The starting design is an antibody Fv modelled against a thioredoxin-like fold domain-containing protein from Candidatus Altarchaeales. All structures and binding effects described here are predicted by computation, and none is measured.

Target sequence: MATVLIEVFTSPTCTHCPAAVKATKELFRKHEELKKDVTWKEMSTGTPAGYNKARTYGISSVPTIILTNLKTNERFGVGGAPNDKKYIDMIYNALGKSPEKDAHKEIKKEHSENKSNNEGGLIDKFANLFR

Starting design: VH: QVQLQQSGAELVKPGASVKLSCKASGYTSTNFNSYWVKQRPGQGLEWIGEIDSEYDSTNFNEKFKSKATLTVDKSSSTAYMQLSSLTSEDSAVYYCTRPFFFDYWGQGTLVTVSA VL: DIQMTQSPASLSVSVGETVTITCRASENINNYLAWYQQKQGKSPQLLVYAASYLEDGVPSRFSGSGSGTQYSLKINSLQSEDFGSYYCQHYKTLPLTFGGGTKLEIK

Here is the predicted structure of the unmutated complex.
């Protein structure tokens, strides 16, 4: 079972959404090892399921990418189409893992149980924090 | 609750410009799409266009492409629409809306163009 | 551009009657269709999305149906608070377009 779910929110008329879907597809093509712990799907707001989840998450723009840790229910979000490095960093943060095996960088996460904010992210009502 | 608060009514002369604002509250995200809709008194709805705060990109109904300019201030969650070269045809209520299928609407801003 | 043809333009009916409003798209819109209600002096409000799904809080006497190019909004057992104007709108492609509206008057 996957530990992290990635939901790529789109709409039928969204001109920037194809790039976000493509970035996600290419990430998994290049990094097939991620499929062990991470799954993803497109969430079209043109459908009832996508619309209702977007409303539940408080999403106000597309494309929006939401990462949910299925064990902790923590959510993280970003608008747009991240490059591979940013996408992988987001995935490891959602997994609760260090993105680097090299110890040059101290890996001491500030983690709030309910809230922490990071620049340019979407904040879920359920206490999603990224730091 | 999501709320969209629009700027107050405008009374302007032909040929002038006006800038309307629409501020959102109740969202947790700083990125937003904002849409604008025109309604002449006693008449139907027309989509003017949209702006994406992440890309600062716009899409317009061709009818309004030379009439309307859309901008955003992401830090205040505020969208703006400037209407230029006003004529009596521009007298209307202008609504801002937010995604999806326009499920959130502002209260409307009445623009009256009077010679 | 996809044109939305809405009928009737106006309708005068009594409380308790059943009303059907129709909307024809100039091409297939794949159920990417919404219905709005606008009460006198108020902003429009979403009633139906994806052709047949009710927005939260909308009474079950409202129903949407249709596919392809033909869509309908039905109001069973009309209530006095249902008067106002109704609009369909597609969201399949840009530009987004509305039907011409239906003004519903209560006798």
């Amino acid at each position: 079972m996957a530990t992290v779910l990635i939901e790529v929110f789109t709409s039928p008329t969204c001109t920037h959404c194809p790039a976000a879907v493509k970035a996600t597809k290419e990430l998994f093509r290049k990094h097939e090892e991620l499929k062990k712990d991470v799954t993803w799907k497109e969430m079209s707001t043109g459908t009832p399921a996508g619309y209702n989840k977007a409303r539940t998450y408080g999403i106000s723009s597309v494309p929006t990418i939401i990462l949910t840790n299925l064990k902790t229910n923590e959510r993280f979000g970003v608008g747009g189409a991240p490059n591979d490095k940013k996408y992988i960093d987001m995935i490891y943060n959602a997994l609760g893992k260090s993105p680097e095996k090299d110890a040059h960088k101290e890996i001491k996460k500030e983690h709030s149980e309910n809230k922490s904010n990071n620049e340019g992210g979407l904040i879920d009502k359920f206490a999603n924090l990224f730091r | 609750q999501v709320q969209l608060q629009q700027s107050g009514a405008e009374l302007v002369k032909p040929g002038a410009s006006v800038k309307l604002s629409c501020k959102a509250s109740g969202y947790t995200s700083t990125n937003f799409n904002s849409y604008w809709v025109k309604q002449r008194p006693g008449q139907g709805l027309e989509w003017i266009g949209e702006i994406d705060s992440e890309y600062d990109s716009t899409n317009f109904n061709e009818k309004f492409k030379s009439k309307a300019t859309l901008t955003v201030d992401k830090s205040s969650s505020t969208a703006y629409m400037q209407l230029s070269s006003l004529t009596s045809e521009d007298s209307a209520v202008y609504y801002c809306t937010r995604p999806f299928f326009f499920d959130y609407w502002g209260q409307g801003t009445l623009v009256t163009v009077s010679a | 551009d996809i044109q939305m043809t809405q009928s009737p333009a106006s309708l005068s009916v009594s409380v308790g009657e059943t009303v059907t409003i129709t909307c024809r798209a100039s091409e297939n819109i794949n159920n990417y269709l919404a219905w709005y209600q606008q009460k006198q002096g108020k902003s429009p409000q979403l009633l139906v999305y994806a052709a047949s799904y009710l927005e939260d809080g909308v009474p079950s006497r409202f129903s949407g149906s249709g596919s392809g190019t033909q869509y309908s909004l039905k109001i069973n057992s009309l209530q006095s608070e249902d008067f106002g104007s109704y609009y369909c709108q597609h969201y399949k492609t840009l530009p987004l377009t509305f039907g011409g509206g239906t003004k519903l008057e209560i006798k």

Binder residues carry H: for the heavy chain or L: for the light chain, and target residues have no prefix. Numbering runs sequentially along each chain and follows no antibody scheme.

CDR-H3 sits at the centre, with H:Phe100 against Thr45, Tyr51, Ile59 and Val62, and H:Phe101 beside it. On one flank, CDR-H1 follows the target loop from Ser60 to Val62, while CDR-H2 meets His16 and Gly80. On the other, the light chain covers Pro12, Thr13 and the helix bearing Pro48, Tyr51 and Arg55.

## Design 1: H:Y55F, H:N59Y, H:Y104E and L:Y53V

Together these mutations are predicted to weaken binding relative to the start. H:Phe55 keeps the tyrosine's contacts with His16 and Gly80 and adds Pro63, and L:Val53 still meets Pro48. H:Tyr59 and H:Glu104 give up faint contacts with Thr15 and Arg55, respectively. Nearby, Arg55 switches its salt bridge from L:Asp56 to H:Asp103, and L:Glu55 loses its hydrogen bond to Tyr51. This rearrangement may be the cost, though no single mutation can be blamed.

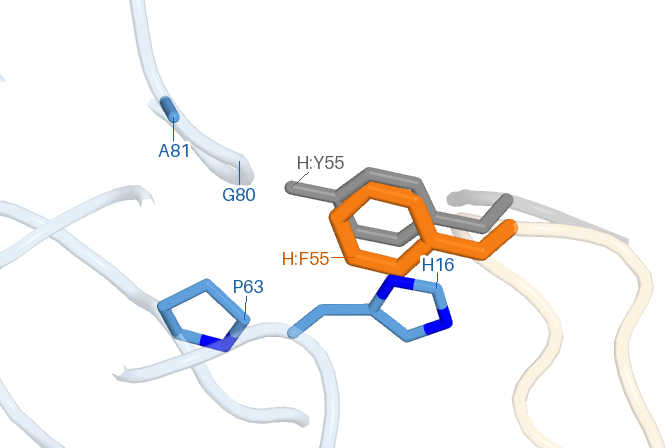
H:Y55F beside His16, Pro63, Gly80 and Ala81, with the old side chain gray, the new one orange and target residues blue. Only one of the repeated predictions is pictured each time, with dashes for its possible hydrogen bonds; a bond that most other predictions lack is treated as absent in the text.

## Design 2: H:P99Y, L:Y32W, L:T93H and L:L94H

The modelled interface deteriorates, so the start remains the best design so far. H:Tyr99 lies against Ser60 as the proline does, and the CDR-L3 histidines add nothing at Thr13. In CDR-L1, L:Trp32 holds Pro12 but loses Gly46, while L:Ala50 leaves Pro48. The bulkier side chains may seat the light chain less snugly.

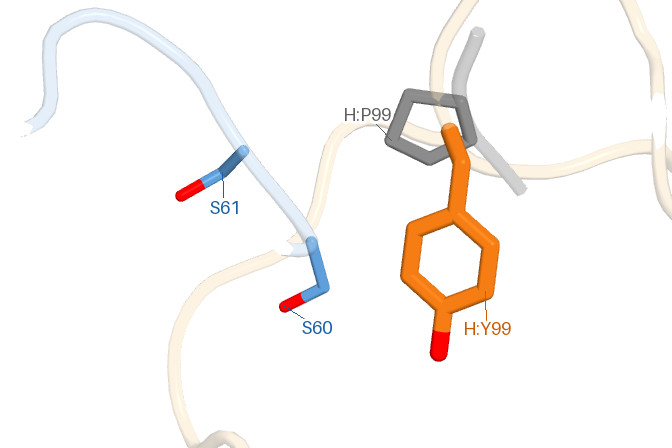
H:P99Y with target Ser60 and Ser61.

## Design 3: H:N33Q and H:E54V

This pair is predicted to strengthen binding, and both mutations are carried forward. In CDR-H1, H:Gln33 preserves the asparagine's contact with Ser61 and hydrogen bond to the Val62 backbone, and adds a main-chain hydrogen bond with the Ser60 backbone. In CDR-H2, H:Val54 only grazes Gly79 and Gly80, like the glutamate, and now brushes Ser61, while neighbouring H:Tyr55 gains Pro63. Better backbone pairing and removal of a charge beside uncharged loops are both plausible contributors.

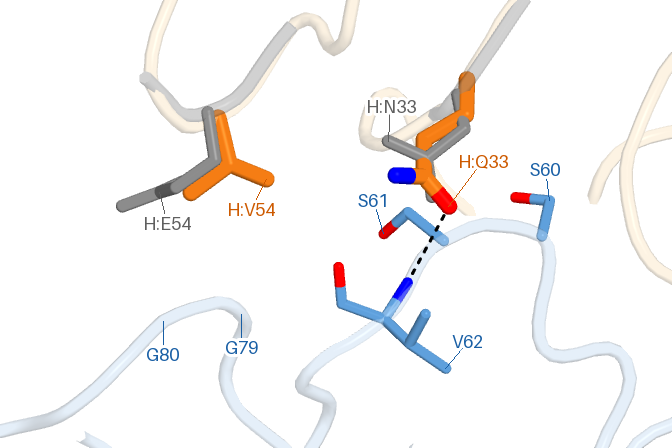
H:N33Q and H:E54V near Ser60, Ser61, Val62, Gly79 and Gly80.

## Design 4: L:Y32R

On its own, this mutation is predicted to be deleterious. The tyrosine spans Pro12 and Gly46, whereas arginine keeps only Pro12, and a new contact between H:Asn31 and Phe126 does not compensate. A flat ring probably suits this proline and glycine surface better than a flexible, charged chain.

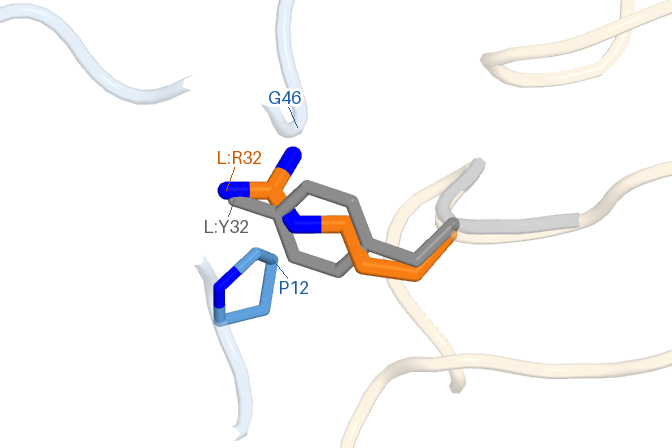
L:Y32R beside Pro12 and Gly46.

## Design 5: H:T28S, H:N31Q, H:F32S and L:D56Y

Predicted binding weakens with this set. CDR-H1 loses the hydrogen bond from H:Thr28 to the Gly58 backbone, the backbone bonds linking H:Asn31 and H:Gln33 with Ser60, and the light touch of H:Phe32 on that loop. In CDR-L2, tyrosine cannot replace the salt bridge from L:Asp56 to Arg55. These lost polar interactions probably explain the result, though their shares cannot be separated.

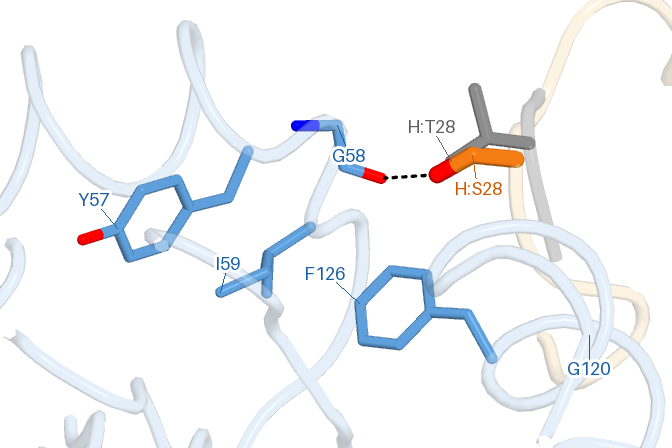
H:T28S with Tyr57, Gly58 and Ile59 among the target residues drawn.

## Design 6: H:S29R, H:F100W, L:D56E and L:L94T

The combination is predicted to be deleterious. H:Arg29 reaches Phe126, where serine has no stable partner, and H:Trp100 gives up Ala54 while adding Ile59, Ser60 and Ser61. L:Glu56 retains the Arg55 salt bridge, and L:Thr94 stays on Thr13. The contacts do not explain the decline: touching more of the target need not mean a better fit.

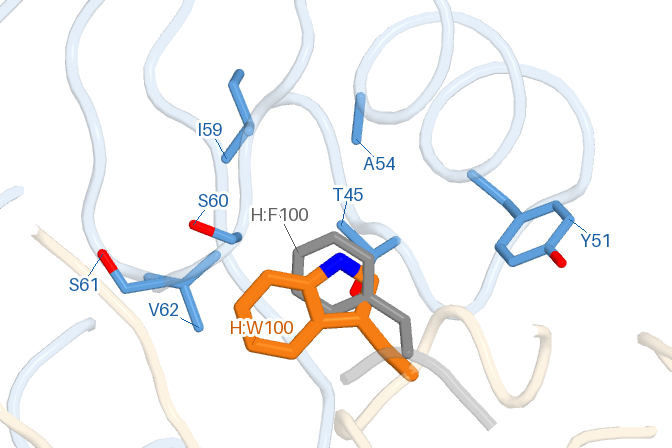
H:F100W among Thr45, Tyr51, Ala54 and the loop from Ile59 to Val62.

## Design 7: H:Y55D and L:Y32R

Here the modelled interface deteriorates sharply. H:Tyr55 rests against His16, Pro63 and Gly80 and hydrogen-bonds to the Ala81 backbone, and aspartate replaces all this with a hydrogen bond to His16. L:Arg32 again loses Gly46. Because L:Y32R alone does less harm in design 4, the further drop probably comes from replacing the H:Tyr55 ring with a short acid.

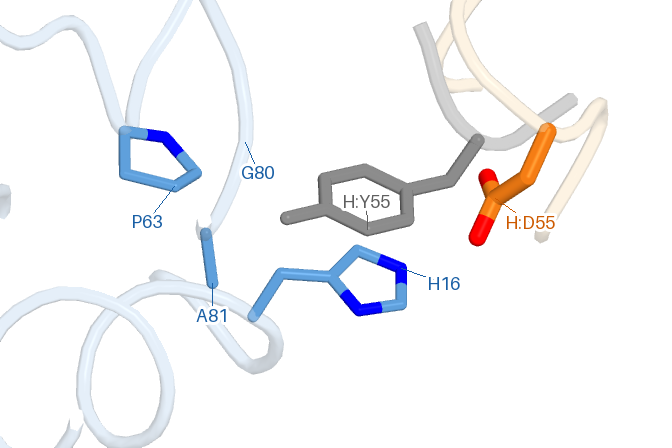
H:Y55D with His16, Pro63, Gly80 and Ala81.

## Design 8: H:T30S

This CDR-H1 mutation is predicted to be neutral, leaving the best design so far unchanged. Threonine only skims Arg131, and serine only skims Gly120. The methyl group appears to contribute little at this edge of the interface.

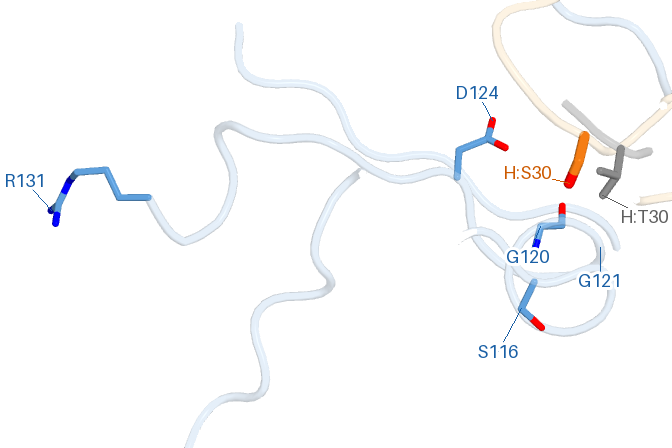
H:T30S with target residues including Gly120 and Arg131.

## Design 9: L:Y53F and L:T93H

These mutations are predicted to weaken binding. Either ring at L:53 in CDR-L2 lies on Pro48, and either residue at L:93 makes only marginal contact with Thr13, so the direct contacts offer no explanation. Elsewhere, H:Arg98 comes close to Arg55, and repulsion between their positive charges may contribute.

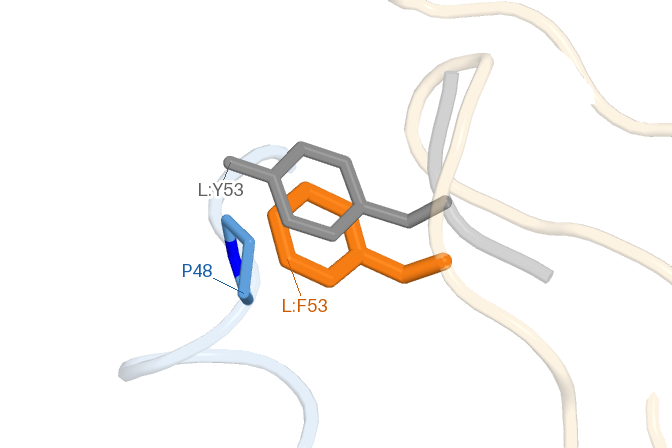
L:Y53F next to Pro48.

## Design 10: H:E50P, H:D103V, L:Y53P and L:D56E

With this group, the modelled interface deteriorates. H:Val103 trades a hydrogen bond to Tyr51 for nonpolar contact, the light-chain positions keep Pro48 and Arg55, and H:50 has no lasting target contact either way. However, H:Gln33 loses its backbone bond with Ser60, and H:Tyr55 slips off Gly80. Proline restricts the backbone and removes an amide hydrogen, so the new prolines may disturb how the loops are presented.

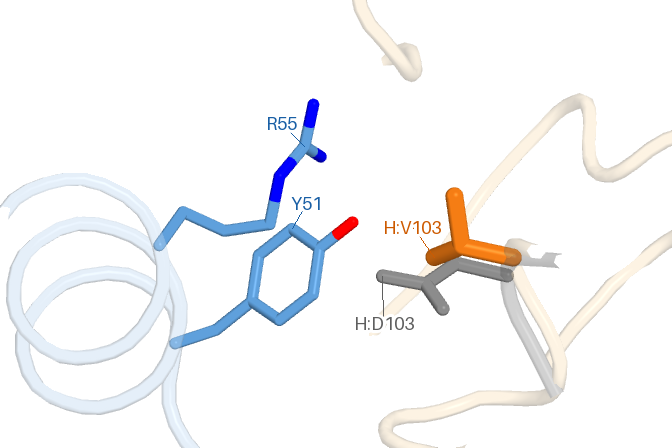
H:D103V beside Tyr51 and Arg55.

## Design 11: H:T28N and H:Y55E

This pair is predicted to weaken binding greatly. H:Asn28 loses the threonine's hydrogen bond to the Gly58 backbone. H:Glu55 scarcely reaches His16 and abandons Pro63, Gly80 and Ala81, although H:Ser57 settles against His16. Neither mutation is isolated, but the parallel with design 7 suggests that an acid is a poor substitute for the ring on this patch.

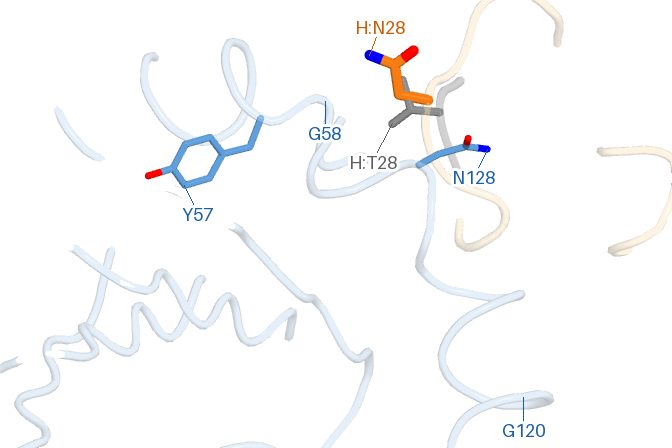
H:T28N with target residues including Tyr57 and Gly58.

## Design 12: H:D103A

This single CDR-H3 mutation is predicted to be beneficial and joins the best design so far. Alanine gives up the aspartate's hydrogen bond and only brushes Tyr51, while H:Phe101 loses Thr45 and Gly46, so the contacts do not account for the gain. One possibility is that partly shielding the carboxylate from water costs more than its hydrogen bond repays. Valine also removes that charge in design 10, where the accompanying mutations could mask a benefit.

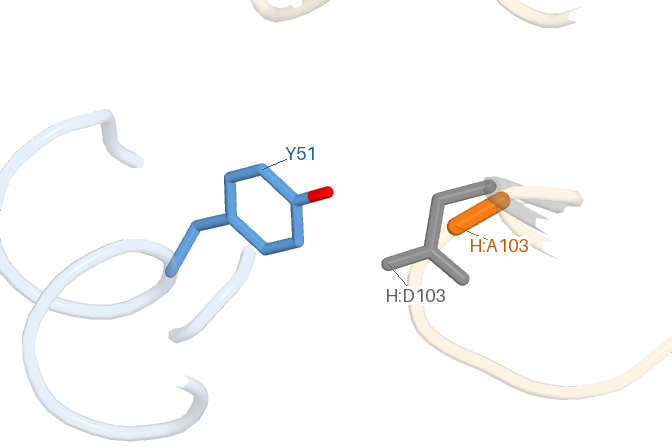
H:D103A next to Tyr51.

## Design 13: L:Y49N

Predicted binding is essentially unchanged, and the mutation is not kept. This framework tyrosine touches Pro48 and Tyr51 and hydrogen-bonds to Asn52. Asparagine retains only Tyr51, while H:Phe100 picks up Ser61. The lost interactions seem either modest in value or readily offset.

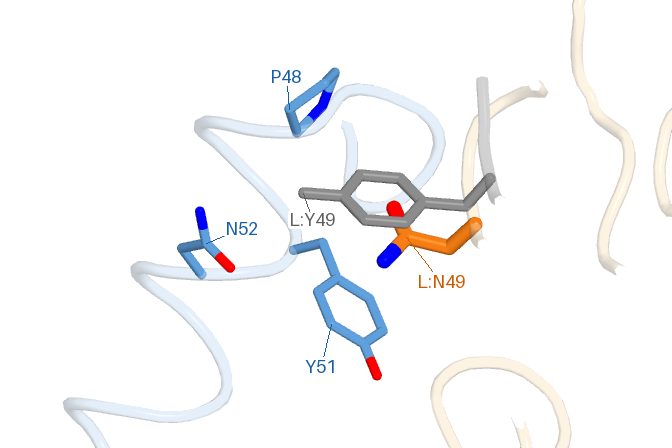
L:Y49N facing Pro48, Tyr51 and Asn52.

## Design 14: H:Y27L, H:T30S, H:P99F and L:Y91E

The modelled interface improves, and the whole set is carried forward. Where H:Pro99 meets Ser60, H:Phe99 lies against Tyr51, Ala54 and Arg55, a helix face offering an aromatic ring, a methyl group and a long side chain to pack with. H:Leu27 loosens the tyrosine's contact with Ser60, H:Ser30 has no steady partner, and L:Glu91 remains marginal near Pro12 and Thr13. H:Phe100 gains Ser61 and H:Phe101 regains Gly46, while L:Ala50 leaves Pro48 and L:Asp56 loses its salt bridge.

The new helix contact is the likeliest source of the gain, but no variant isolates it. Tyrosine at H:99 stays at Ser60 in design 2, so the choice of ring or its surroundings may matter.

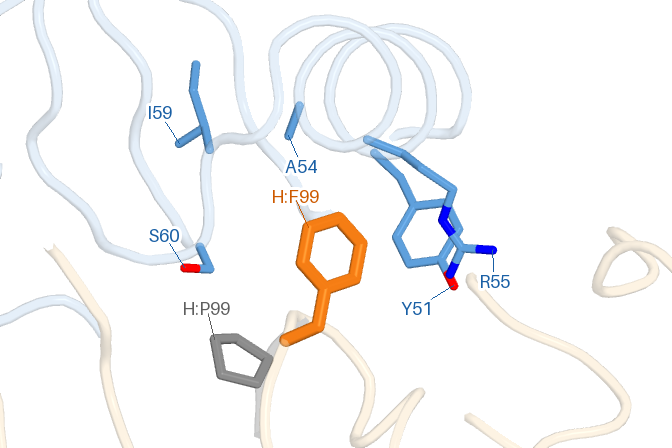
H:P99F with Tyr51, Ala54, Arg55, Ile59 and Ser60.

## Design 15: L:Y32F and L:L94Y

These mutations are predicted to be deleterious and are dropped. L:Phe32 keeps Pro12 and Gly46, and L:Tyr94 keeps Thr13. The losses appear in the heavy chain: H:Tyr55 leaves Gly80, H:Ser57 loses its hydrogen bond to His16, and H:Phe100 leaves Ile59. The missing hydroxyl or the larger CDR-L3 residue may shift how the whole Fv sits.

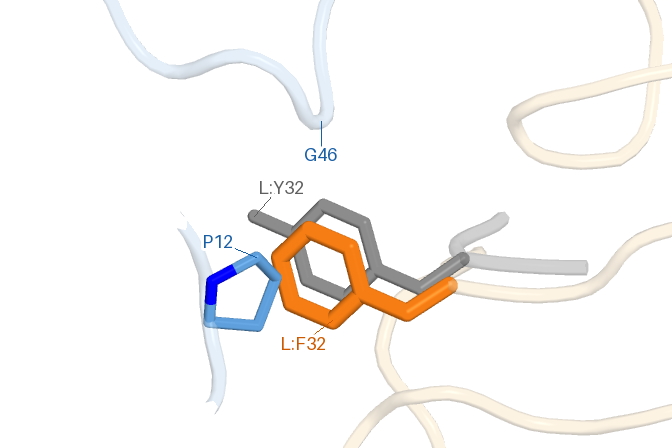
L:Y32F beside Pro12 and Gly46.

## The resulting design and what the predictions favor

Design 14 is the best overall, with predicted binding far stronger than at the start. It carries H:Y27L, H:T30S, H:N33Q, H:E54V, H:P99F, H:D103A and L:Y91E.

Final design: VH: QVQLQQSGAELVKPGASVKLSCKASGLTSSNFQSYWVKQRPGQGLEWIGEIDSVYDSTNFNEKFKSKATLTVDKSSSTAYMQLSSLTSEDSAVYYCTRFFFFAYWGQGTLVTVSA VL: DIQMTQSPASLSVSVGETVTITCRASENINNYLAWYQQKQGKSPQLLVYAASYLEDGVPSRFSGSGSGTQYSLKINSLQSEDFGSYYCQHEKTLPLTFGGGTKLEIK

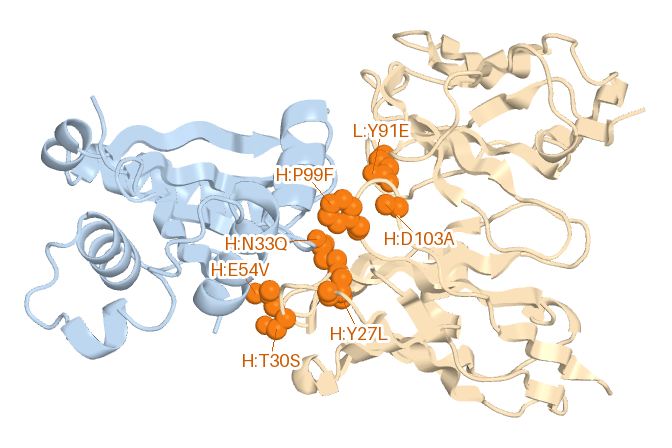
The final complex, with the target pale blue, the binder pale orange and side chains that differ from the start as orange spheres.

The predictions favor an aromatic centre, with H:Phe99, H:Phe100 and H:Phe101 gathered around Tyr51, and small, uncharged alanine over aspartate at H:103. Along Ser60 to Val62, they favor hydrogen bonds to the target backbone, as H:Gln33 supplies. On the proline and glycine patches they favor tyrosine: H:Tyr55 at Pro63 and Gly80, with H:Ser57 bonded to nearby His16, and L:Tyr32 at Pro12 and Gly46. Acidic L:Glu55, never itself varied, engages Tyr51 and Arg55.

H:30 tolerates serine and L:49 tolerates asparagine. The largest predicted losses accompany an acid at H:55, and every design replacing L:Tyr32 fares worse. On the weaker evidence of combined mutations, the predictions also disfavor tryptophan at H:100, replacing L:Leu94, adding prolines to CDR-H2 or CDR-L2, and breaking CDR-H1's hydrogen bonds to the target loop.